# Antibody variants against a Xiamenvirus DUF7352 protein

The antibody Fv covers a patch of strands and loops on a DUF7352 domain-containing protein from Xiamenvirus. The patch mixes aromatic and aliphatic side chains with charged loop residues.

Target sequence, possibly a single domain: MQIWKFPLRIERHQMVVMPAGSVPLSIQMQNGTPTLWASVHPDAPKMQRDLSLVGTGHDLPSGVQSFIGTVQDGAFVWHLFDGGEH

Starting Fv: VH: EVQLVESGGGLVQPGGSLRLSCAASGFTLEDFIMHWVRQAPGKGLEWVASIIPRYNHPSYADSVKGRFTISADTSKNTAYLQMNSLRAEDTAVYYCARIFVLGMNPDDDGERDYWGQGTLVTVSS VL: DIQMTQSPSSLSASVGDRVTITCRASQSDYDDFAWYQQKPGSAPSLLIYSTSNLASGVPSRFSGSRSGTDFTLTISSLQPEDFATYYCQQHYDFTEITFGQGTKVEIK

All structures and binding changes here are computed, not measured. Antibody residues carry HC (heavy chain) or LC (light chain), and unprefixed residues belong to the target. Numbering runs sequentially along each chain.

## 1. HC Phe32Leu + HC Tyr55Asn + HC Gly103Trp

HC Tyr55 packs against Ile10, Asp73, Phe76 and Trp78, hydrogen-bonding to Asp73 and Trp78. HC Phe32 grazes Phe76, and HC Gly103 grazes Thr56 and Ala75.

The variant is predicted to bind worse than the start. HC Trp103 gains broad packing, but HC Asn55 loses Phe76 and Trp78, a loss that may outweigh the gain.

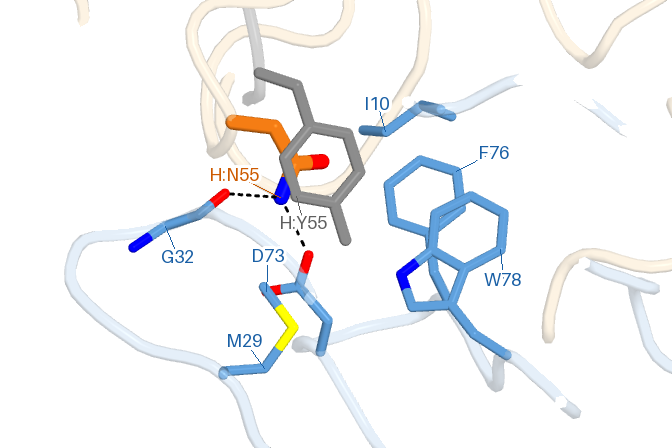
HC Tyr55Asn near Ile10, Asp73, Phe76 and Trp78, with the old side chain gray, the new one orange and the target blue. Throughout, dashed lines are the polar contacts of just the one model drawn; a bond that most other predictions lack is treated as absent in the text.

## 2. HC His57Ala + LC Asp29Val + LC Tyr30Arg

HC His57 hydrogen-bonds to the Ile10 backbone and LC Asp29 to His13, while LC Tyr30 lies against Asp59.

The predicted loss is large, and the variant finds no reliable placement. Removing two hydrogen-bonding side chains could contribute, but the changes cannot be separated.

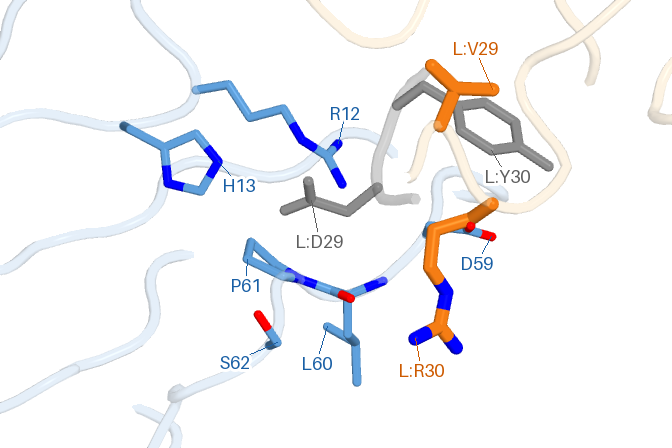
LC Tyr30Arg and LC Asp29Val overlaid on the earlier pose, near Arg12, His13 and Asp59.

## 3. HC Leu102Tyr

HC Leu102, in CDR-H3, contributes a backbone hydrogen bond to His58.

The modelled interface improves, making this the running best. Tyrosine keeps the bond and adds packing on Thr56 and Gly57. A flat ring probably suits the backbone that glycine leaves exposed.

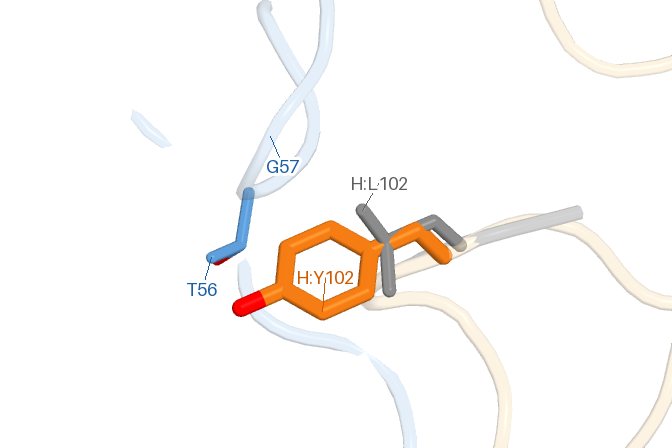
HC Leu102Tyr beside Thr56 and Gly57.

## 4. LC Phe94Tyr

LC Phe94, in CDR-L3, sits among Ile10, Glu11, Arg12, Leu53 and Trp78.

The added hydroxyl is expected to reduce affinity. Tyrosine hydrogen-bonds to the Leu53 and Gly55 backbone but gives up packing on Ile10, Glu11 and Leu53. Accommodating a polar tip may disturb the fit.

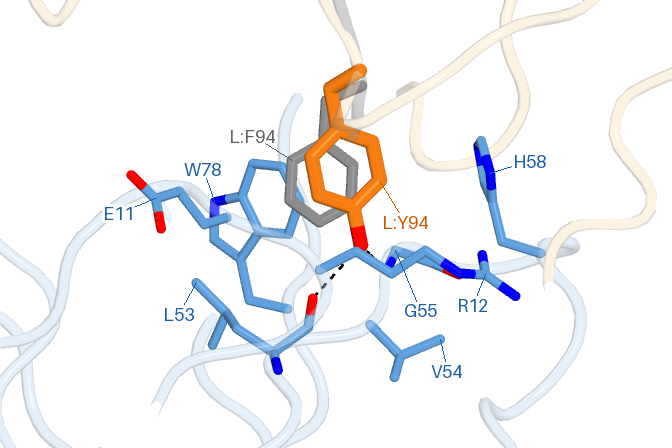
LC Phe94Tyr among Arg12, Leu53, Gly55 and Trp78.

## 5. LC Phe33Leu

LC Phe33, in CDR-L1, has no lasting contact with the target.

The variant is predicted to bind worse. Leucine makes none either, but LC Asp29 loses its salt bridge to Arg12 and LC Asp31 its packing on His58. The phenyl ring may support the loop from behind.

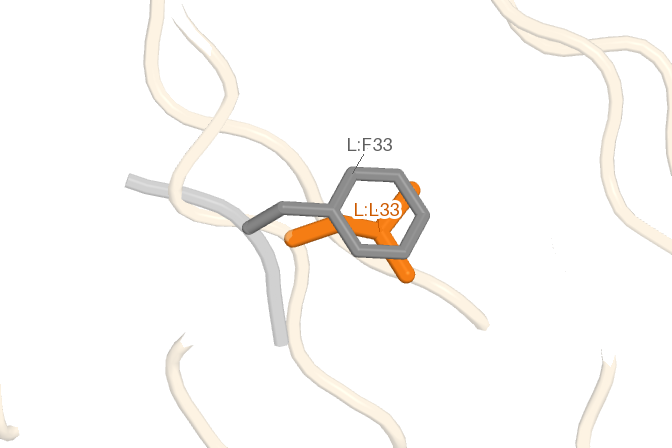
LC Phe33Leu, with no target residue close enough to draw.

## 6. HC Ile52Leu + HC Gly103Ser + LC Asp93Leu

HC Ile52 packs on Phe76, and HC Gly103 is only lightly engaged. LC Asp93 touches Glu11 and hydrogen-bonds to the Arg12 backbone.

The modelled interface deteriorates sharply, leaving no dependable pose. A leucine side chain cannot replace the aspartate's hydrogen bond, which is one possible cause.

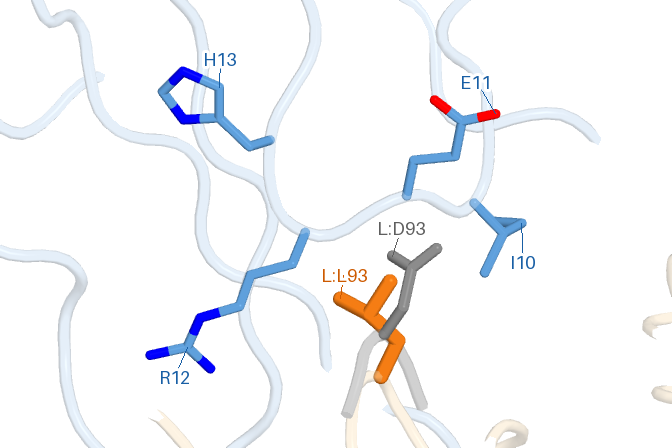
LC Asp93Leu near Glu11 and Arg12.

## 7. HC Ile33Val + HC Tyr102Trp + LC Asp31Leu

HC Ile33 touches Phe76, and HC Tyr102 covers Thr56 and Gly57. LC Asp31 forms a salt bridge with Arg12 and rests on His58.

The result is a predicted loss. Valine falls short of Phe76, tryptophan loses Thr56, and leucine cannot pair with Arg12. Any of these could be responsible.

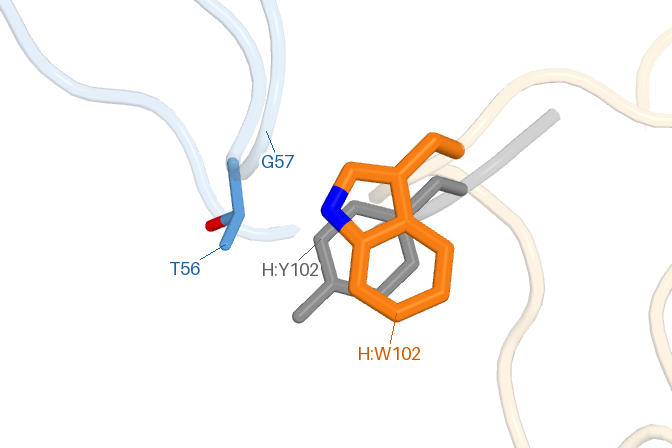
HC Tyr102Trp beside Thr56 and Gly57.

## 8. LC Asp31Ser

Here the aspartate that pairs with Arg12 and touches His58 changes alone.

This is expected to reduce affinity greatly. Serine still touches His58, but the salt bridge disappears and HC Tyr102 loses Thr56 and its bond to His58. The charge pair probably helps position the whole Fv.

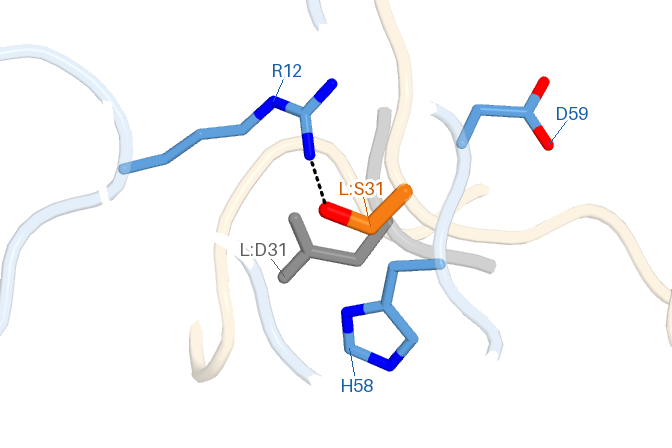
LC Asp31Ser near Arg12, His58 and Asp59.

## 9. LC Phe94Asn

The phenyl ring being replaced reaches from Ile10 and Arg12 to Leu53 and Trp78.

The modelled interface deteriorates. Asparagine retains Arg12 and Trp78 and bonds to the Leu53 backbone, but packs less widely. The new hydrogen bond apparently cannot make up for the lost nonpolar surface.

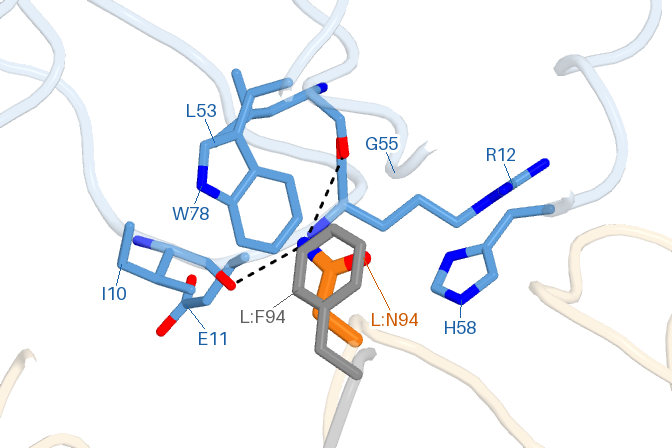
LC Phe94Asn among Ile10, Arg12, Leu53 and Trp78.

## 10. HC Ile33Asp + HC Gly103Arg + LC Asp29Asn

HC Ile33 packs on Phe76, and HC Gly103 skims Thr56 and Ala75. LC Asp29 pairs with Arg12 and hydrogen-bonds to His13.

The combination is predicted to bind worse. HC Arg103 reaches Phe76, but HC Asp33 and HC Met104 lose it. LC Asn29 keeps only a hydrogen bond to Arg12, so both packing and charge pairing may suffer.

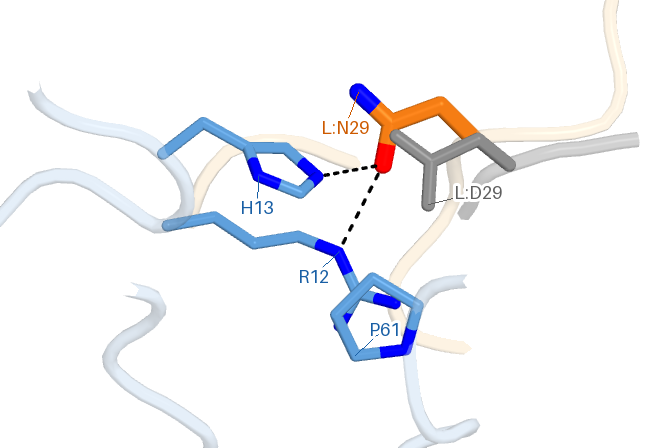
LC Asp29Asn near Arg12 and His13.

## 11. HC Phe32Leu + LC Tyr30Glu + LC Phe94Leu

HC Phe32 brushes Phe76, LC Tyr30 hydrogen-bonds to Arg12 and Asp59, and LC Phe94 lies between Ile10, Leu53 and Trp78.

A large predicted loss follows, with no trustworthy pose. Glutamate might repel Asp59, and leucine might underfill the ring's space, but no contacts are available to check either idea.

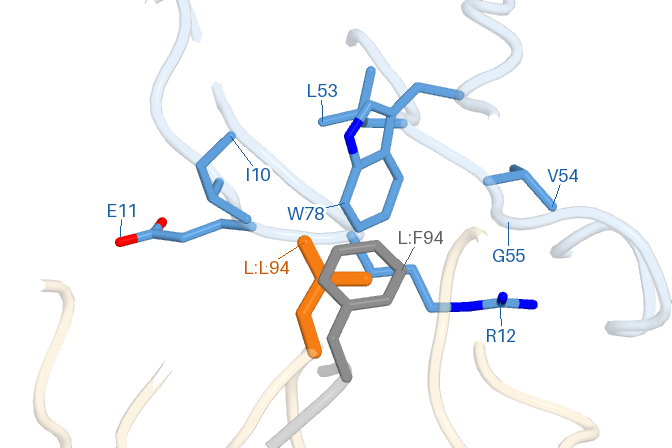
LC Phe94Leu near Ile10, Arg12, Leu53 and Trp78.

## 12. HC Gly103Pro + LC Tyr30Leu + LC Asp31Asn

HC Gly103 makes only glancing contact, LC Tyr30 bonds to Arg12 and Asp59, and LC Asp31 supplies a salt bridge to Arg12.

These changes are expected to reduce affinity. Proline and leucine hardly engage the target. Asparagine bonds to Arg12 and the Asp59 backbone but lacks the charge, consistent with variant 8.

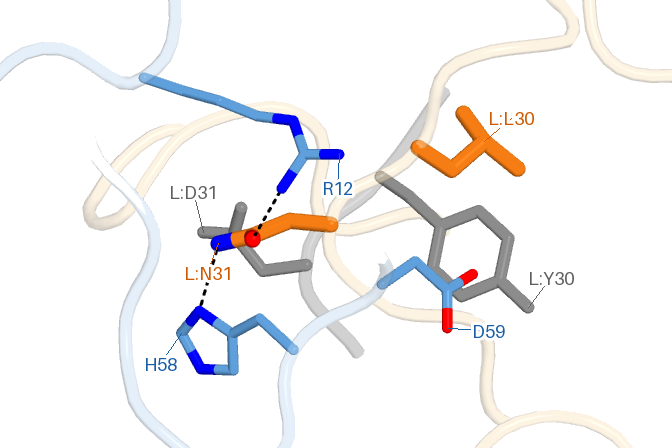
LC Asp31Asn and LC Tyr30Leu near Arg12, His58 and Asp59.

## 13. HC Pro106Leu

HC Pro106, in CDR-H3, rests on Ala75.

Predicted binding is worse. Leucine touches the same residue, so the contacts offer no explanation. Proline's rigidity may help shape the loop.

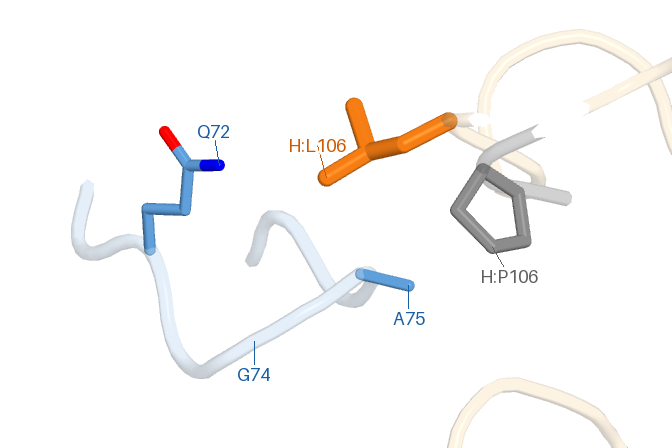
HC Pro106Leu near Gln72, Gly74 and Ala75.

## 14. HC His57Thr + HC Gly103Phe + LC Phe94Tyr

HC His57 packs on and hydrogen-bonds to Ile10. HC Gly103 skims Thr56 and Ala75, while LC Phe94 packs around Arg12, Leu53 and Trp78.

The modelled interface deteriorates. HC Phe103 gains Gly55, His58, Phe76 and Trp78, but threonine loses Ile10. LC Tyr94, already unfavorable alone, may mask any benefit from the new ring.

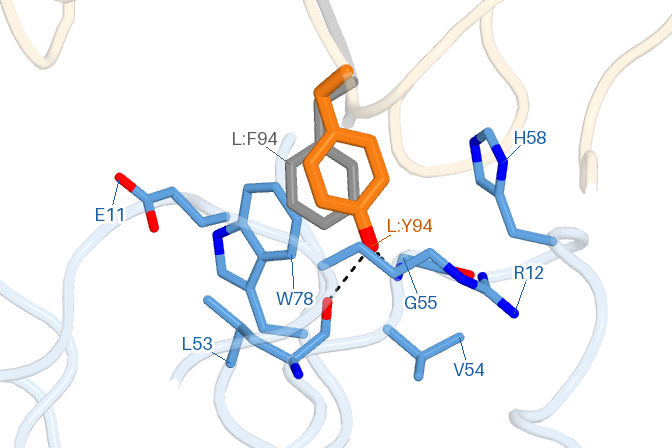
LC Phe94Tyr near Arg12, Val54, His58 and Trp78.

## 15. LC Tyr92Asp

LC Tyr92, in CDR-L3, packs against Arg12.

The change brings a predicted loss. Despite its complementary charge, aspartate scarcely reaches the arginine. This position seems to need the reach and flat face of a ring.

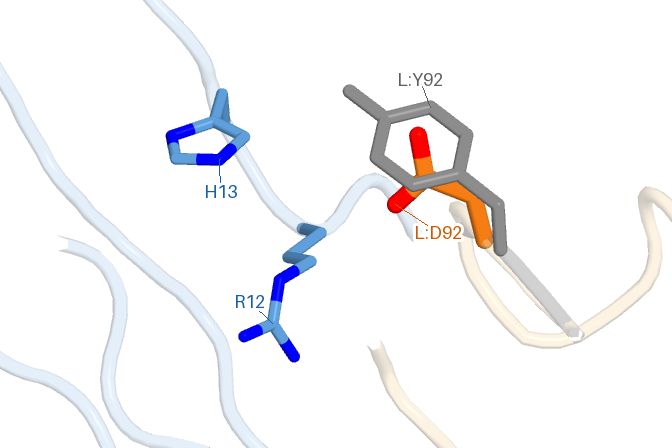
LC Tyr92Asp near Arg12 and His13.

## 16. HC Arg54Tyr

HC Arg54, in CDR-H2, forms a salt bridge with Asp73 and lies against Phe76.

The variant is predicted to bind worse. Tyrosine touches both and hydrogen-bonds to Asp73, but HC Ile33 loses Phe76 and HC His57 its packing on Ile10. A neutral bond is probably a poor substitute for the charge pair.

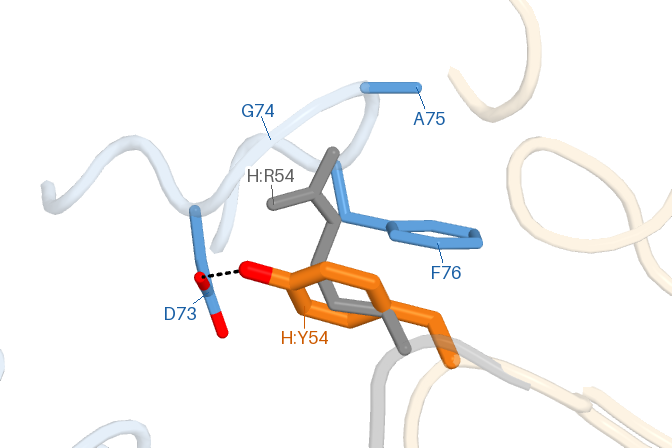
HC Arg54Tyr beside Asp73 and Phe76.

## 17. HC Glu30Ser + HC Phe32Tyr + HC Gly103Phe

HC Glu30 and HC Phe32 both graze Phe76, while HC Gly103 skims Thr56 and Ala75.

This is expected to enhance affinity and becomes the running best. HC Ser30 and HC Tyr32 remain peripheral. HC Phe103 packs on Gly55, Thr56, His58, Phe76 and Trp78, with backbone hydrogen bonds to Thr56 and Val77, while HC Met104 relinquishes His58 and Trp78. The new ring is the likeliest contributor, although no variant tests it alone.

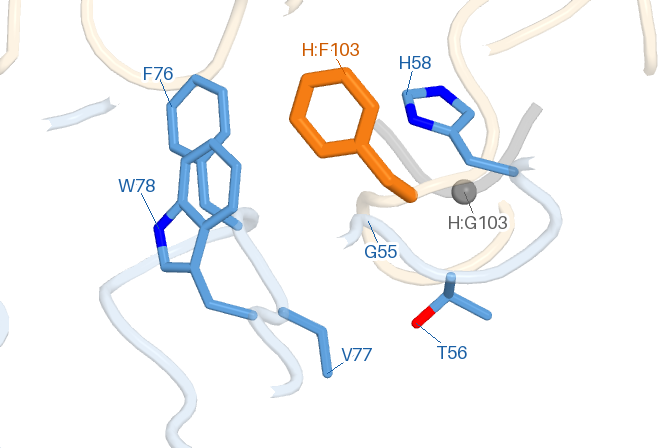
HC Gly103Phe among Thr56, His58, Phe76, Val77 and Trp78.

## 18. LC Phe94Tyr

In the updated running best, LC Phe94 still contacts Ile10, Glu11, Arg12, Leu53 and Trp78.

The predicted loss is large. Tyrosine bonds to the backbone from Leu53 to Gly55 but leaves Ile10. LC Asp29 loses its salt bridge to Arg12, and LC Asp93 approaches the like-charged Glu11. As in variant 4, the hydroxyl appears to gain bonds at the expense of the surrounding fit.

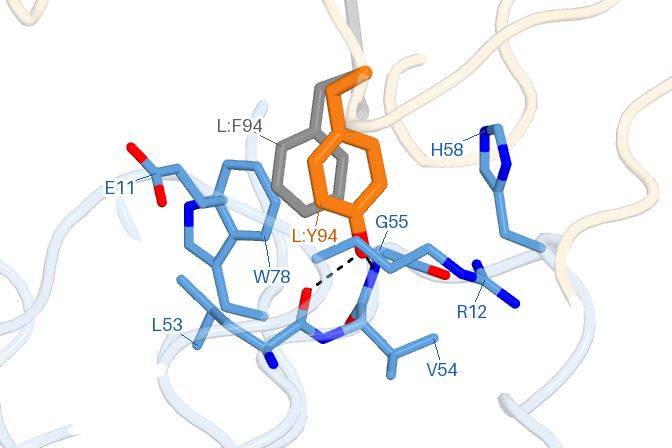
LC Phe94Tyr near Glu11, Arg12, Leu53, Gly55 and Trp78.

## What the predictions favor

The best design overall is variant 17, carrying HC Glu30Ser + HC Phe32Tyr + HC Leu102Tyr + HC Gly103Phe. It is predicted to bind far better than the start, with moderate confidence in the modelled interface.

Final Fv: VH: EVQLVESGGGLVQPGGSLRLSCAASGFTLSDYIMHWVRQAPGKGLEWVASIIPRYNHPSYADSVKGRFTISADTSKNTAYLQMNSLRAEDTAVYYCARIFVYFMNPDDDGERDYWGQGTLVTVSS VL: DIQMTQSPSSLSASVGDRVTITCRASQSDYDDFAWYQQKPGSAPSLLIYSTSNLASGVPSRFSGSRSGTDFTLTISSLQPEDFATYYCQQHYDFTEITFGQGTKVEIK

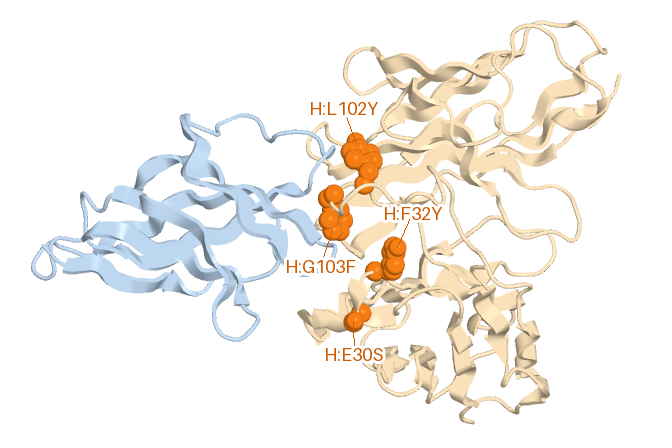
The final complex, with the target pale blue, the Fv pale orange and the changed side chains as orange spheres.

The predictions favor aromatic packing over the surface around Phe76 and Trp78. HC Tyr102 lies over Thr56 and Gly57, and LC Phe94 fits between Ile10, Leu53 and Trp78. HC Tyr55, HC Phe103, HC Ile33 and HC Ile52 surround Phe76, and HC His57 holds Ile10, though these five are tested only in combinations.

The charged loops favor matching partners: HC Arg54 for Asp73, and LC Asp31 for Arg12. LC Asp29, LC Asp93 and the ring of LC Tyr92 also engage Arg12.

The models argue against neutralizing those salt bridges, putting a polar group at LC position 94, or replacing LC Phe33 or HC Pro106 with leucine. On this surface, extra hydrogen bonds are not expected to repay disrupted packing or a lost charge pair.